# Mutations in an antibody Fv against a DUF4160 domain-containing protein

The target was a DUF4160 domain-containing protein, possibly a single domain of it. Its site spanned strands and adjoining loops, mixing exposed hydrophobic side chains with acidic and basic ones.

Target sequence: MGKLVQIGNIIIRVYANDHLPPHFHIITPDADALVDIATLEILKGKLPRKAEEAALEWAAQNRKLIAAEWNRTNPRFPIA

Starting antibody Fv: VH: QVQLQESGPGLVKPSETLSLTCTVSGFNVSDDDWHWVRQAPGKGLEWLGVIFWNGITTYNTPFTSRLTISVDTSKNQFSLKLSSVTAADTAVYYCARSKVTNFDHWGQGTLVTVSS VL: EIVLTQSPDFQSVTPKEKVTITCRASQSIEDLLHWYQQKPDQSPKLLIKHASLWNSGIPSRFSGSGSGTDFTLTINSLEAEDAATYYCQQSKSDIWTFGQGTKLEIK

Modelled complex:
Amino acid sequence: MGKLVQIGNIIIRVYANDHLPPHFHIITPDADALVDIATLEILKGKLPRKAEEAALEWAAQNRKLIAAEWNRTNPRFPIA
Amino acid sequence: QVQLQESGPGLVKPSETLSLTCTVSGFNVSDDDWHWVRQAPGKGLEWLGVIFWNGITTYNTPFTSRLTISVDTSKNQFSLKLSSVTAADTAVYYCARSKVTNFDHWGQGTLVTVSS
Amino acid sequence: EIVLTQSPDFQSVTPKEKVTITCRASQSIEDLLHWYQQKPDQSPKLLIKHASLWNSGIPSRFSGSGSGTDFTLTINSLEAEDAATYYCQQSKSDIWTFGQGTKLEIK
């Protein structure tokens, strides 16, 4: 399904057939951001500080889940 | 405060090149993706194309041979050139910003009329 | 190209009524469907992003739903200021497209 988790108003997900580098999306009412799966650095967009902290804390503890969903939905660009 | 403002001639002759500029304030033009969208009088919205933050462009299929979108980072502007215009190109032209997936900021729009 | 087909093209509505507008995609776009409101002589305004998420500052009477191919914009208890044309837009493919629009007028 691509959606990994919802933390209050914060949605973390991947999309199918997306582009490199491998990334996930953080979606909030006010902003979207793309985050590099390997480094957890924001590639694009800006988030409110509390939303960024919550999302990146979850992502840091769930890297394997994120990578698995990326690989399932983006088989052209697998993460080793 | 983010603002996008289109500028350029309101009247263009058939067969000539339509040229518009969008002046961006409140963001660096090199940080986001910038789009042109148009709307013929009484008609719907038509996406023309985008220039991404990394300089790559994608154009809607009918426009691939006529459309050029470019950026001038020193002026914090991006522009549209549409060659070989006809009356069918008469429209309000909007510039718009996206970060990721949607248009969260739009210019006011500028009417361009293609007429002899 | 992903085609978005809206329904209806036009609707005359009474204030305080519930209004439903649909958008159907020619192939799955997941939740990458966004709704815009355009009042006469104005620029479009983002209402709903990712099928169901409010853009900041949008009145709560607007809501969106759907995923995949079938999407709905709902206005609960229409107000006179909601007279406008509404567009859906997809961002799944490299070529972004709009639906043809749905015009709402007040009776």
């Amino acid at each position: 399904m691509g959606k990994l988790v919802q933390i209050g108003n914060i949605i973390i997900r991947v999309y199918a057939n997306d582009h490199l580098p491998p990334h996930f999306h953080i979606i909030t009412p006010d902003a979207d951001a793309l985050v590099d799966i390997a480094t957890l650095e924001i590639l694009k967009g800006k988030l409110p500080r509390k939303a960024e902290e919550a999302a990146l804390e979850w992502a840091a503890q769930n890297r394997k889940l994120i990578a698995a969903e990326w690989n399932r939905t983006n088989p052209r660009f697998p993460i080793a | 405060q983010v603002q996008l403002q289109e500028s350029g001639p309101g009247l263009v002759k058939p067969s000539e090149t339509l040229s518009l500029t969008c002046t961006v304030s409140g963001f660096n033009v090199s940080d986001d993706d910038w789009h042109w969208v148009r709307q013929a009088p009484g008609k719907g919205l038509e996406w023309l194309g985008v220039i991404f933050w990394n300089g790559i462009t994608t154009y809607n299929t009918p426009f691939t041979s006529r459309l050029t979108i470019s950026v001038d980072t020193s002026k914090n502007q991006f522009s549209l050139k549409l060659s070989s215009v006809t009356a069918a190109d008469t429209a309000v032209y909007y510039c718009a910003r996206s970060k990721v997936t949607n248009f969260d900021h739009w210019g006011q729009g500028t009417l361009v009329t293609v007429s002899s | 190209e992903i085609v978005l087909t809206q329904s209806p093209d036009f609707q005359s509505v009474t204030p305080k009524e519930k209004v439903t507008i649909t958008c159907r995609a020619s192939q799955s776009i997941e939740d990458l469907l966004h709704w815009y409101q355009q009042k006469p002589d104005q620029s479009p305004k983002l209402l709903i992003k990712h099928a169901s998420l409010w853009n900041s500052g949008i009145p709560s009477r607007f809501s969106g739903s759907g995923s995949g191919t079938d999407f709905t914009l709902t206005i609960n208890s229409l107000e006179a200021e909601d007279a406008a044309t509404y567009y859906c837009q997809q961002s799944k493919s490299d070529i972004w497209t709009f639906g043809q629009g749905t015009k709402l007028e007040i009776k």

Binder residues are marked HC (heavy chain) or LC (light chain) and numbered sequentially along each chain. Each step made one mutation in the best design so far. All structures and binding effects were computed, not measured, and may be mistaken.

## LC N55S

With LC N55S, in CDR-L2, predicted binding stayed about level. Asparagine and the smaller serine both only grazed target Pro29, so little appeared to be at stake. Asparagine was retained.

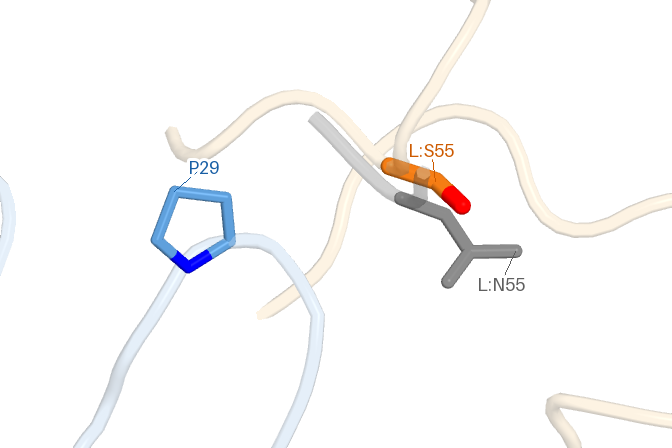
LC N55S beside target Pro29, with the old side chain gray, the new one orange and the target blue. Here and below, any dashes link polar atoms that lie close in one sampled model; only those that persist from model to model count as bonds in the text.

## LC D31E

The complex bearing LC D31E, in CDR-L1, was predicted to be far looser, and the mutation was dropped. Aspartate had formed a salt bridge with target Arg13 while hydrogen-bonding to and lying against target Tyr15. Glutamate preserved the charge, so its extra methylene may have been hard to accommodate, but the variant could not be placed reliably.

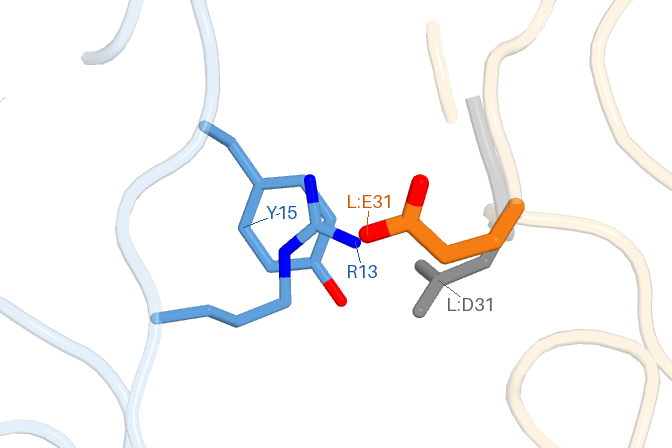
LC D31E laid onto the earlier design's pose, with target Arg13 and Tyr15.

## HC V100F

The HC V100F variant, altered in CDR-H3, was expected to bind far less strongly. Valine had rested against target Asp32 and Leu34. The phenylalanine variant's binding geometry was uncertain, though a ring plausibly exceeded the available space. Valine stayed.

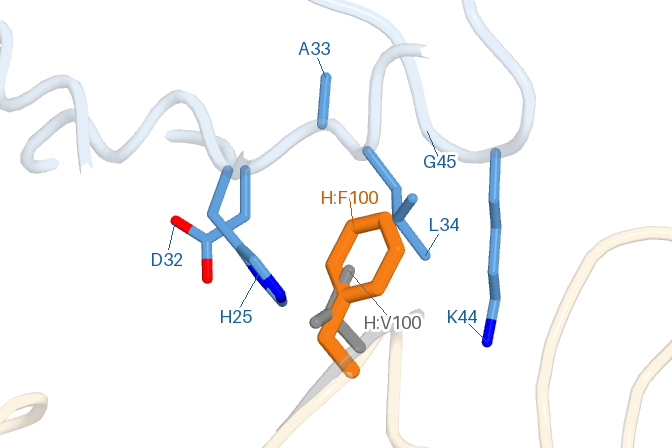
HC V100F among target His25, Asp32, Leu34 and Lys44.

## HC K99Q

With HC K99Q, also in CDR-H3, predicted binding rose sharply, and the mutation was carried forward. Lysine had only skimmed the target. Glutamine packed against target Ala31 and hydrogen-bonded to the backbone of target Asp32 and Lys46, while its own backbone bonded to target Lys44. A neutral amide, able to donate and accept hydrogen bonds, probably suited this lysine-flanked spot better than another positive charge.

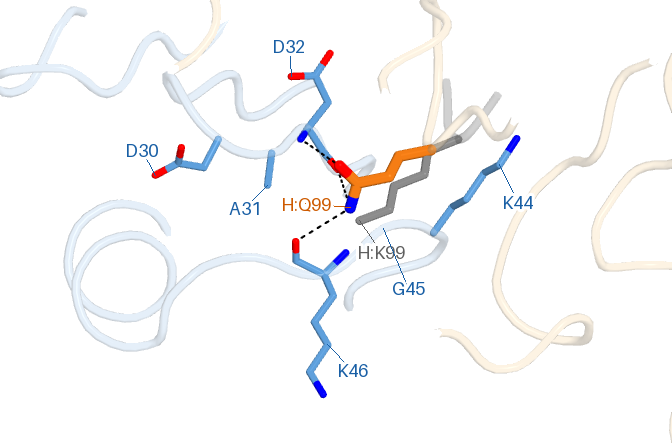
HC K99Q with target Ala31, Asp32, Lys44 and Lys46.

## HC Q99F

The complex bearing HC Q99F was modelled as far looser than the best design so far, so glutamine remained. Phenylalanine lay against target Ala31, Asp32 and Gly45 but made none of glutamine's hydrogen bonds. Packing alone apparently could not replace them.

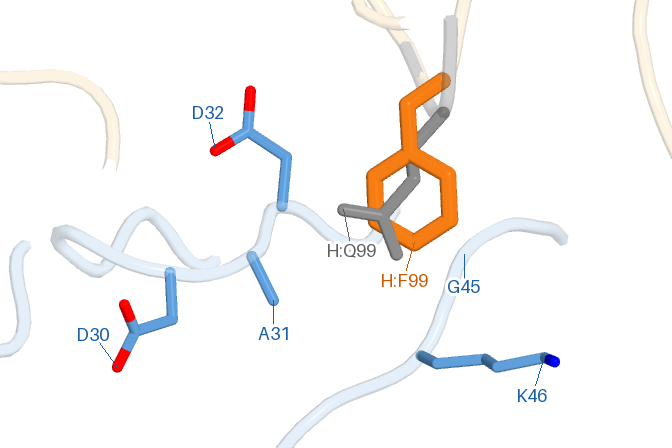
HC Q99F with target Ala31, Asp32 and Gly45.

## LC K49L

The framework variant LC K49L was predicted to bind about as strongly and was not adopted. Lysine had engaged the target through a hydrogen bond to the Thr28 backbone, packing against Pro29 and a salt bridge with Asp32. Leucine merely brushed target Thr28 and Pro29. The cost of stripping water from lysine may have offset what its contacts supplied.

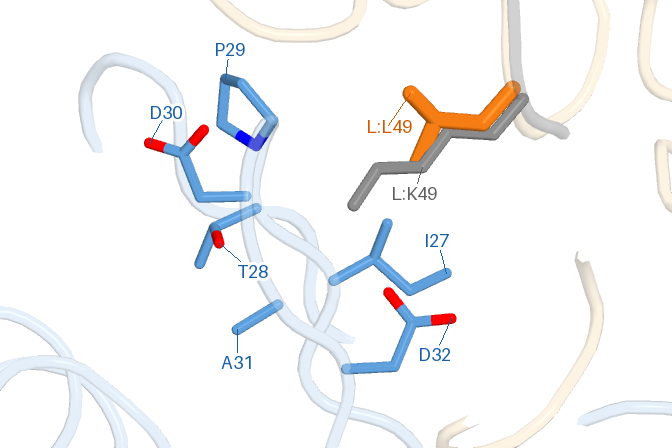
LC K49L near target Thr28, Pro29 and Asp32.

## LC S56L

LC S56L, in CDR-L2, left predicted binding roughly unchanged. Serine's hydrogen bond to target Asp30 gave way to packing against that residue and a hydrogen bond between the backbones of leucine and target Pro29. The exchange seemed even, and serine was kept.

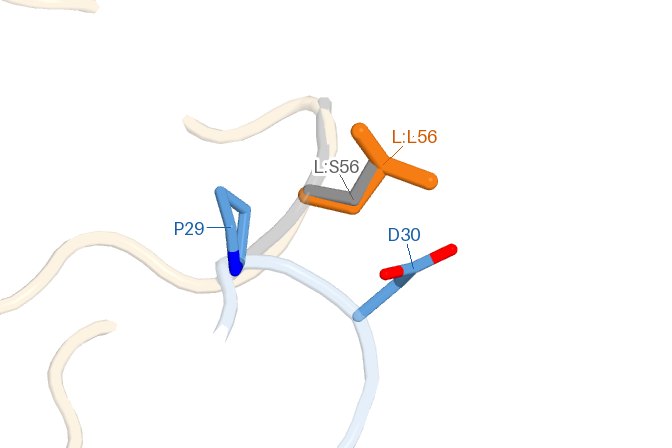
LC S56L beside target Pro29 and Asp30.

## LC D31A

The complex bearing LC D31A was computed to be about as tight, and aspartate stayed. Alanine gave up the bonds to target Arg13 and Tyr15, scarcely reaching either. New packing of LC His50 against target Tyr15 and LC Ser56 against target Pro29 may have compensated. Set beside glutamate, this suggested that excess length mattered more here than charge.

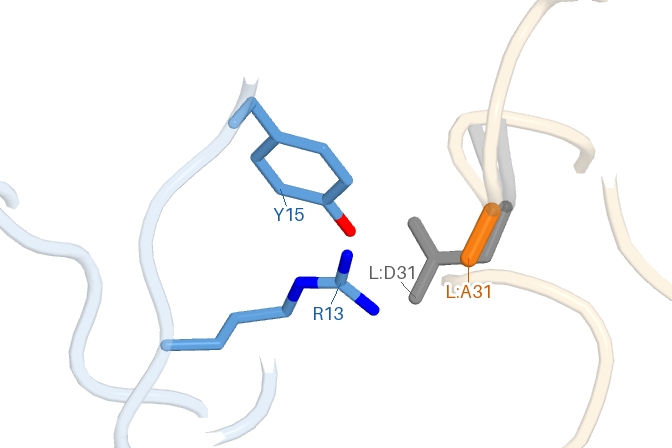
LC D31A with target Arg13 and Tyr15.

## LC W54R

The LC W54R variant, altered in CDR-L2, was expected to bind much as before and was set aside. Tryptophan and arginine each made only glancing contact with target Pro29, which probably explained the tolerance of such different chemistry.

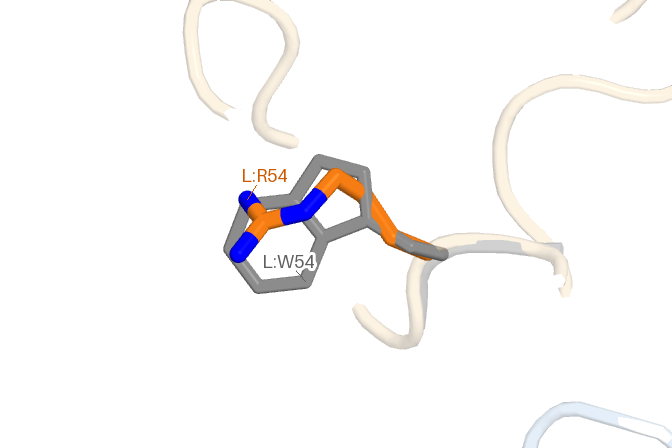
LC W54R, with no target residue close enough to be drawn.

## HC F52D

With HC F52D, in CDR-H2, predicted binding went up, and the mutation joined HC K99Q. Phenylalanine had hardly reached target Lys44, and aspartate made no persistent target contact, so contacts did not explain the gain. Longer-range attraction to the target's nearby lysines was one possibility.

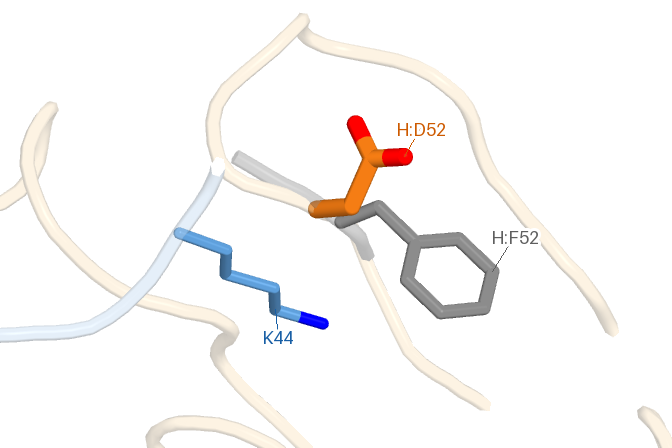
HC F52D near target Lys44.

## LC L32W

The complex bearing LC L32W, in CDR-L1, was predicted to be much looser, and leucine was retained. Leucine had packed against target Tyr15, whereas tryptophan also reached target His25. Contacts appeared elsewhere, including a hydrogen bond from HC Asn102 to target Asp32, but LC Glu30 lost its salt bridge with target Arg13. The bulky indole may have shifted how the antibody sat.

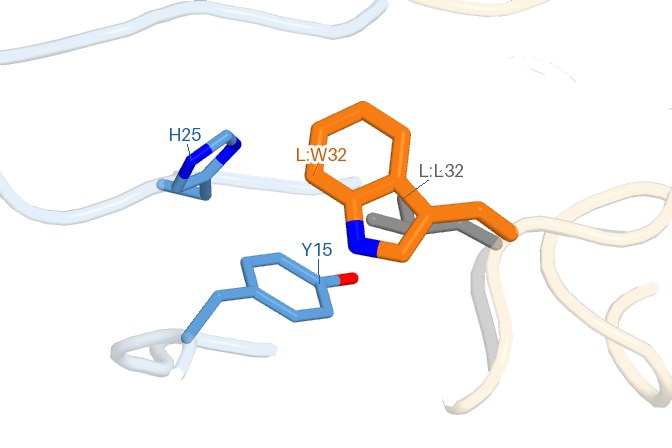
LC L32W with target Tyr15 and His25.

## HC Q99Y

The HC Q99Y variant was expected to bind less strongly and was discarded. Tyrosine lay against target Ala31, Asp32, Gly45 and Lys46. Like glutamine, it hydrogen-bonded to the target's Lys46 backbone, but the bond to the Asp32 backbone was gone. It seemed only a partial substitute for the amide.

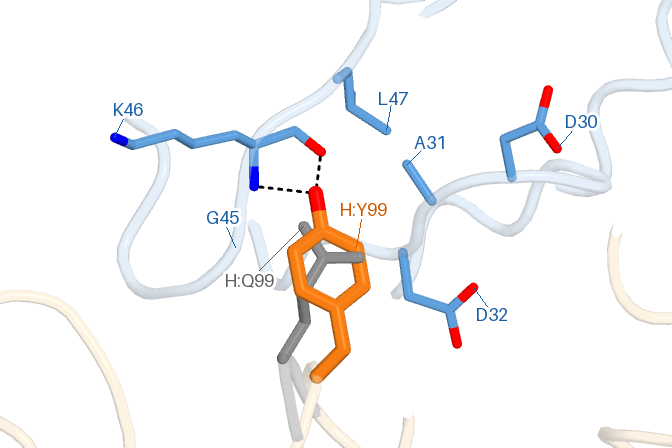
HC Q99Y with target Ala31, Asp32, Gly45 and Lys46.

## LC H50K

With LC H50K, in CDR-L2, predicted binding fell, so histidine stayed. Both residues packed against target Ile27, but lysine replaced histidine's hydrogen bonds to target Tyr15 and Asp32 with a salt bridge to the latter. HC Gln99 also lost its bond to the target's Asp32 backbone. A compact ring linking these polar groups apparently served better than a flexible charge.

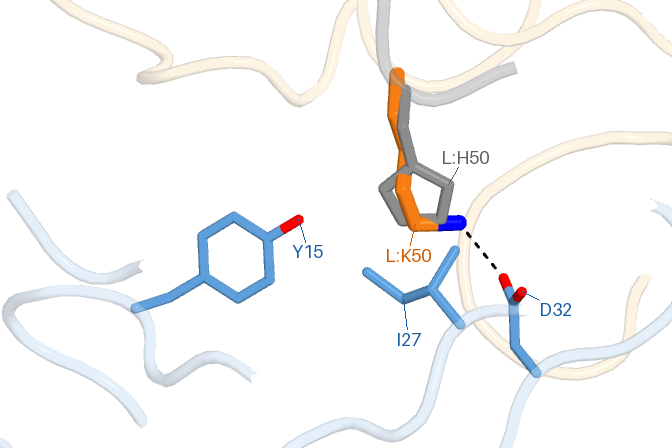
LC H50K with target Tyr15, Ile27 and Asp32.

## HC W53L

The complex bearing HC W53L, in CDR-H2, was modelled as tighter, and this variant became the best design so far. Leucine preserved tryptophan's packing against target Lys44, and HC Asp33, that lysine's salt-bridge partner, now packed against it too. The smaller side chain may have let the pair settle closer.

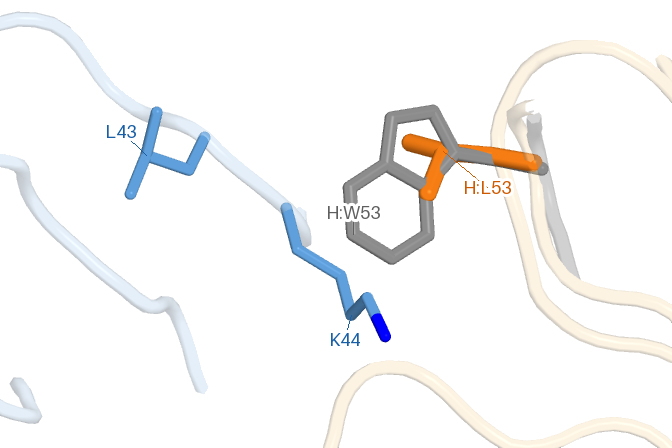
HC W53L beside target Leu43 and Lys44.

## LC N55V

The LC N55V variant was predicted to bind about equally well and was not kept. Valine, like asparagine, stayed at the fringe of target Pro29. LC Lys49 traded a hydrogen bond to the target's Pro29 backbone for one to the Ala31 backbone, and LC Leu53 gained packing against target Ile27, without evident net benefit.

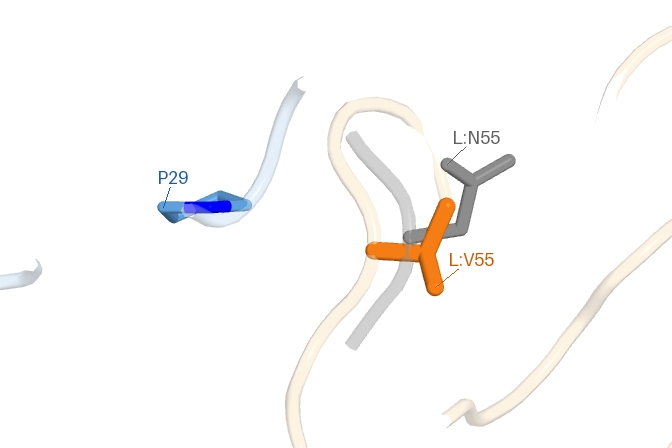
LC N55V beside target Pro29.

## LC L32F

With LC L32F, predicted binding dropped steeply, and leucine remained. Like tryptophan, phenylalanine reached target His25 as well as Tyr15 and brought the same new contacts elsewhere. LC Glu30 again lost its salt bridge with target Arg13, while LC Lys49 and LC His50 lost hydrogen bonds to the target's Pro29 backbone and Asp32, respectively. Aromatic bulk here probably displaced neighbouring polar contacts.

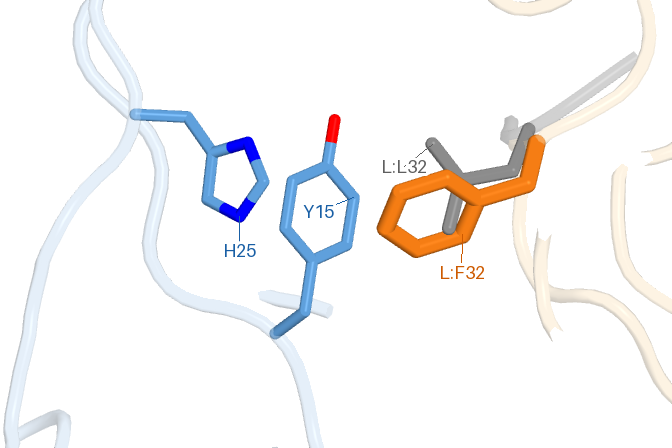
LC L32F with target Tyr15 and His25.

## HC F52D/W53L/K99Q

The best design overall carried HC F52D/W53L/K99Q with an unchanged light chain. It was predicted to bind far more strongly than the start, through a confidently modelled interface.

Final sequence: VH: QVQLQESGPGLVKPSETLSLTCTVSGFNVSDDDWHWVRQAPGKGLEWLGVIDLNGITTYNTPFTSRLTISVDTSKNQFSLKLSSVTAADTAVYYCARSQVTNFDHWGQGTLVTVSS VL: EIVLTQSPDFQSVTPKEKVTITCRASQSIEDLLHWYQQKPDQSPKLLIKHASLWNSGIPSRFSGSGSGTDFTLTINSLEAEDAATYYCQQSKSDIWTFGQGTKLEIK

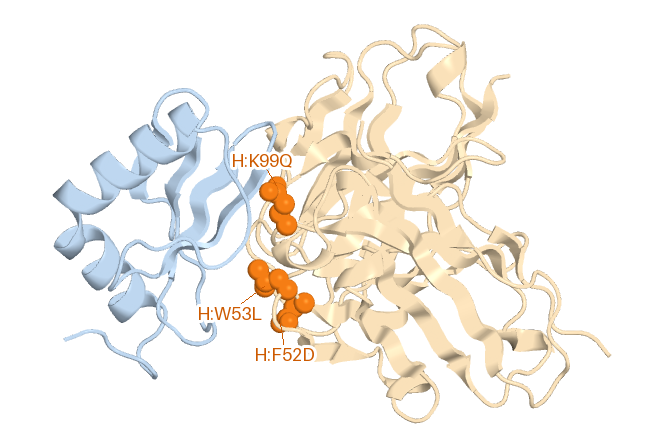
The final complex, with the target pale blue, the binder pale orange and the HC F52D/W53L/K99Q side chains as orange spheres.

On the heavy chain, the predictions favored an amide at HC 99 to hydrogen-bond to the target backbone, and a compact valine at HC 100 against target Leu34. Around target Lys44 and Lys46, they favored leucine over tryptophan at HC 53 and acidic surroundings: HC Asp33 and HC Asp31 formed salt bridges, though neither was varied, and HC Asp52 seemed to help indirectly.

On the light chain, they favored leucine at LC 32 against target Tyr15 and histidine at LC 50 linking target Tyr15 and Asp32, probably with the salt bridge from LC Glu30 to target Arg13 intact. LC 49 and LC 54 to 56 tolerated the mutations tried, and LC 31 accepted alanine. The predictions argued against glutamate at LC 31, lysine at LC 50 or HC 99, and aromatic rings at LC 32, HC 99 or HC 100, even where a ring touched more of the target.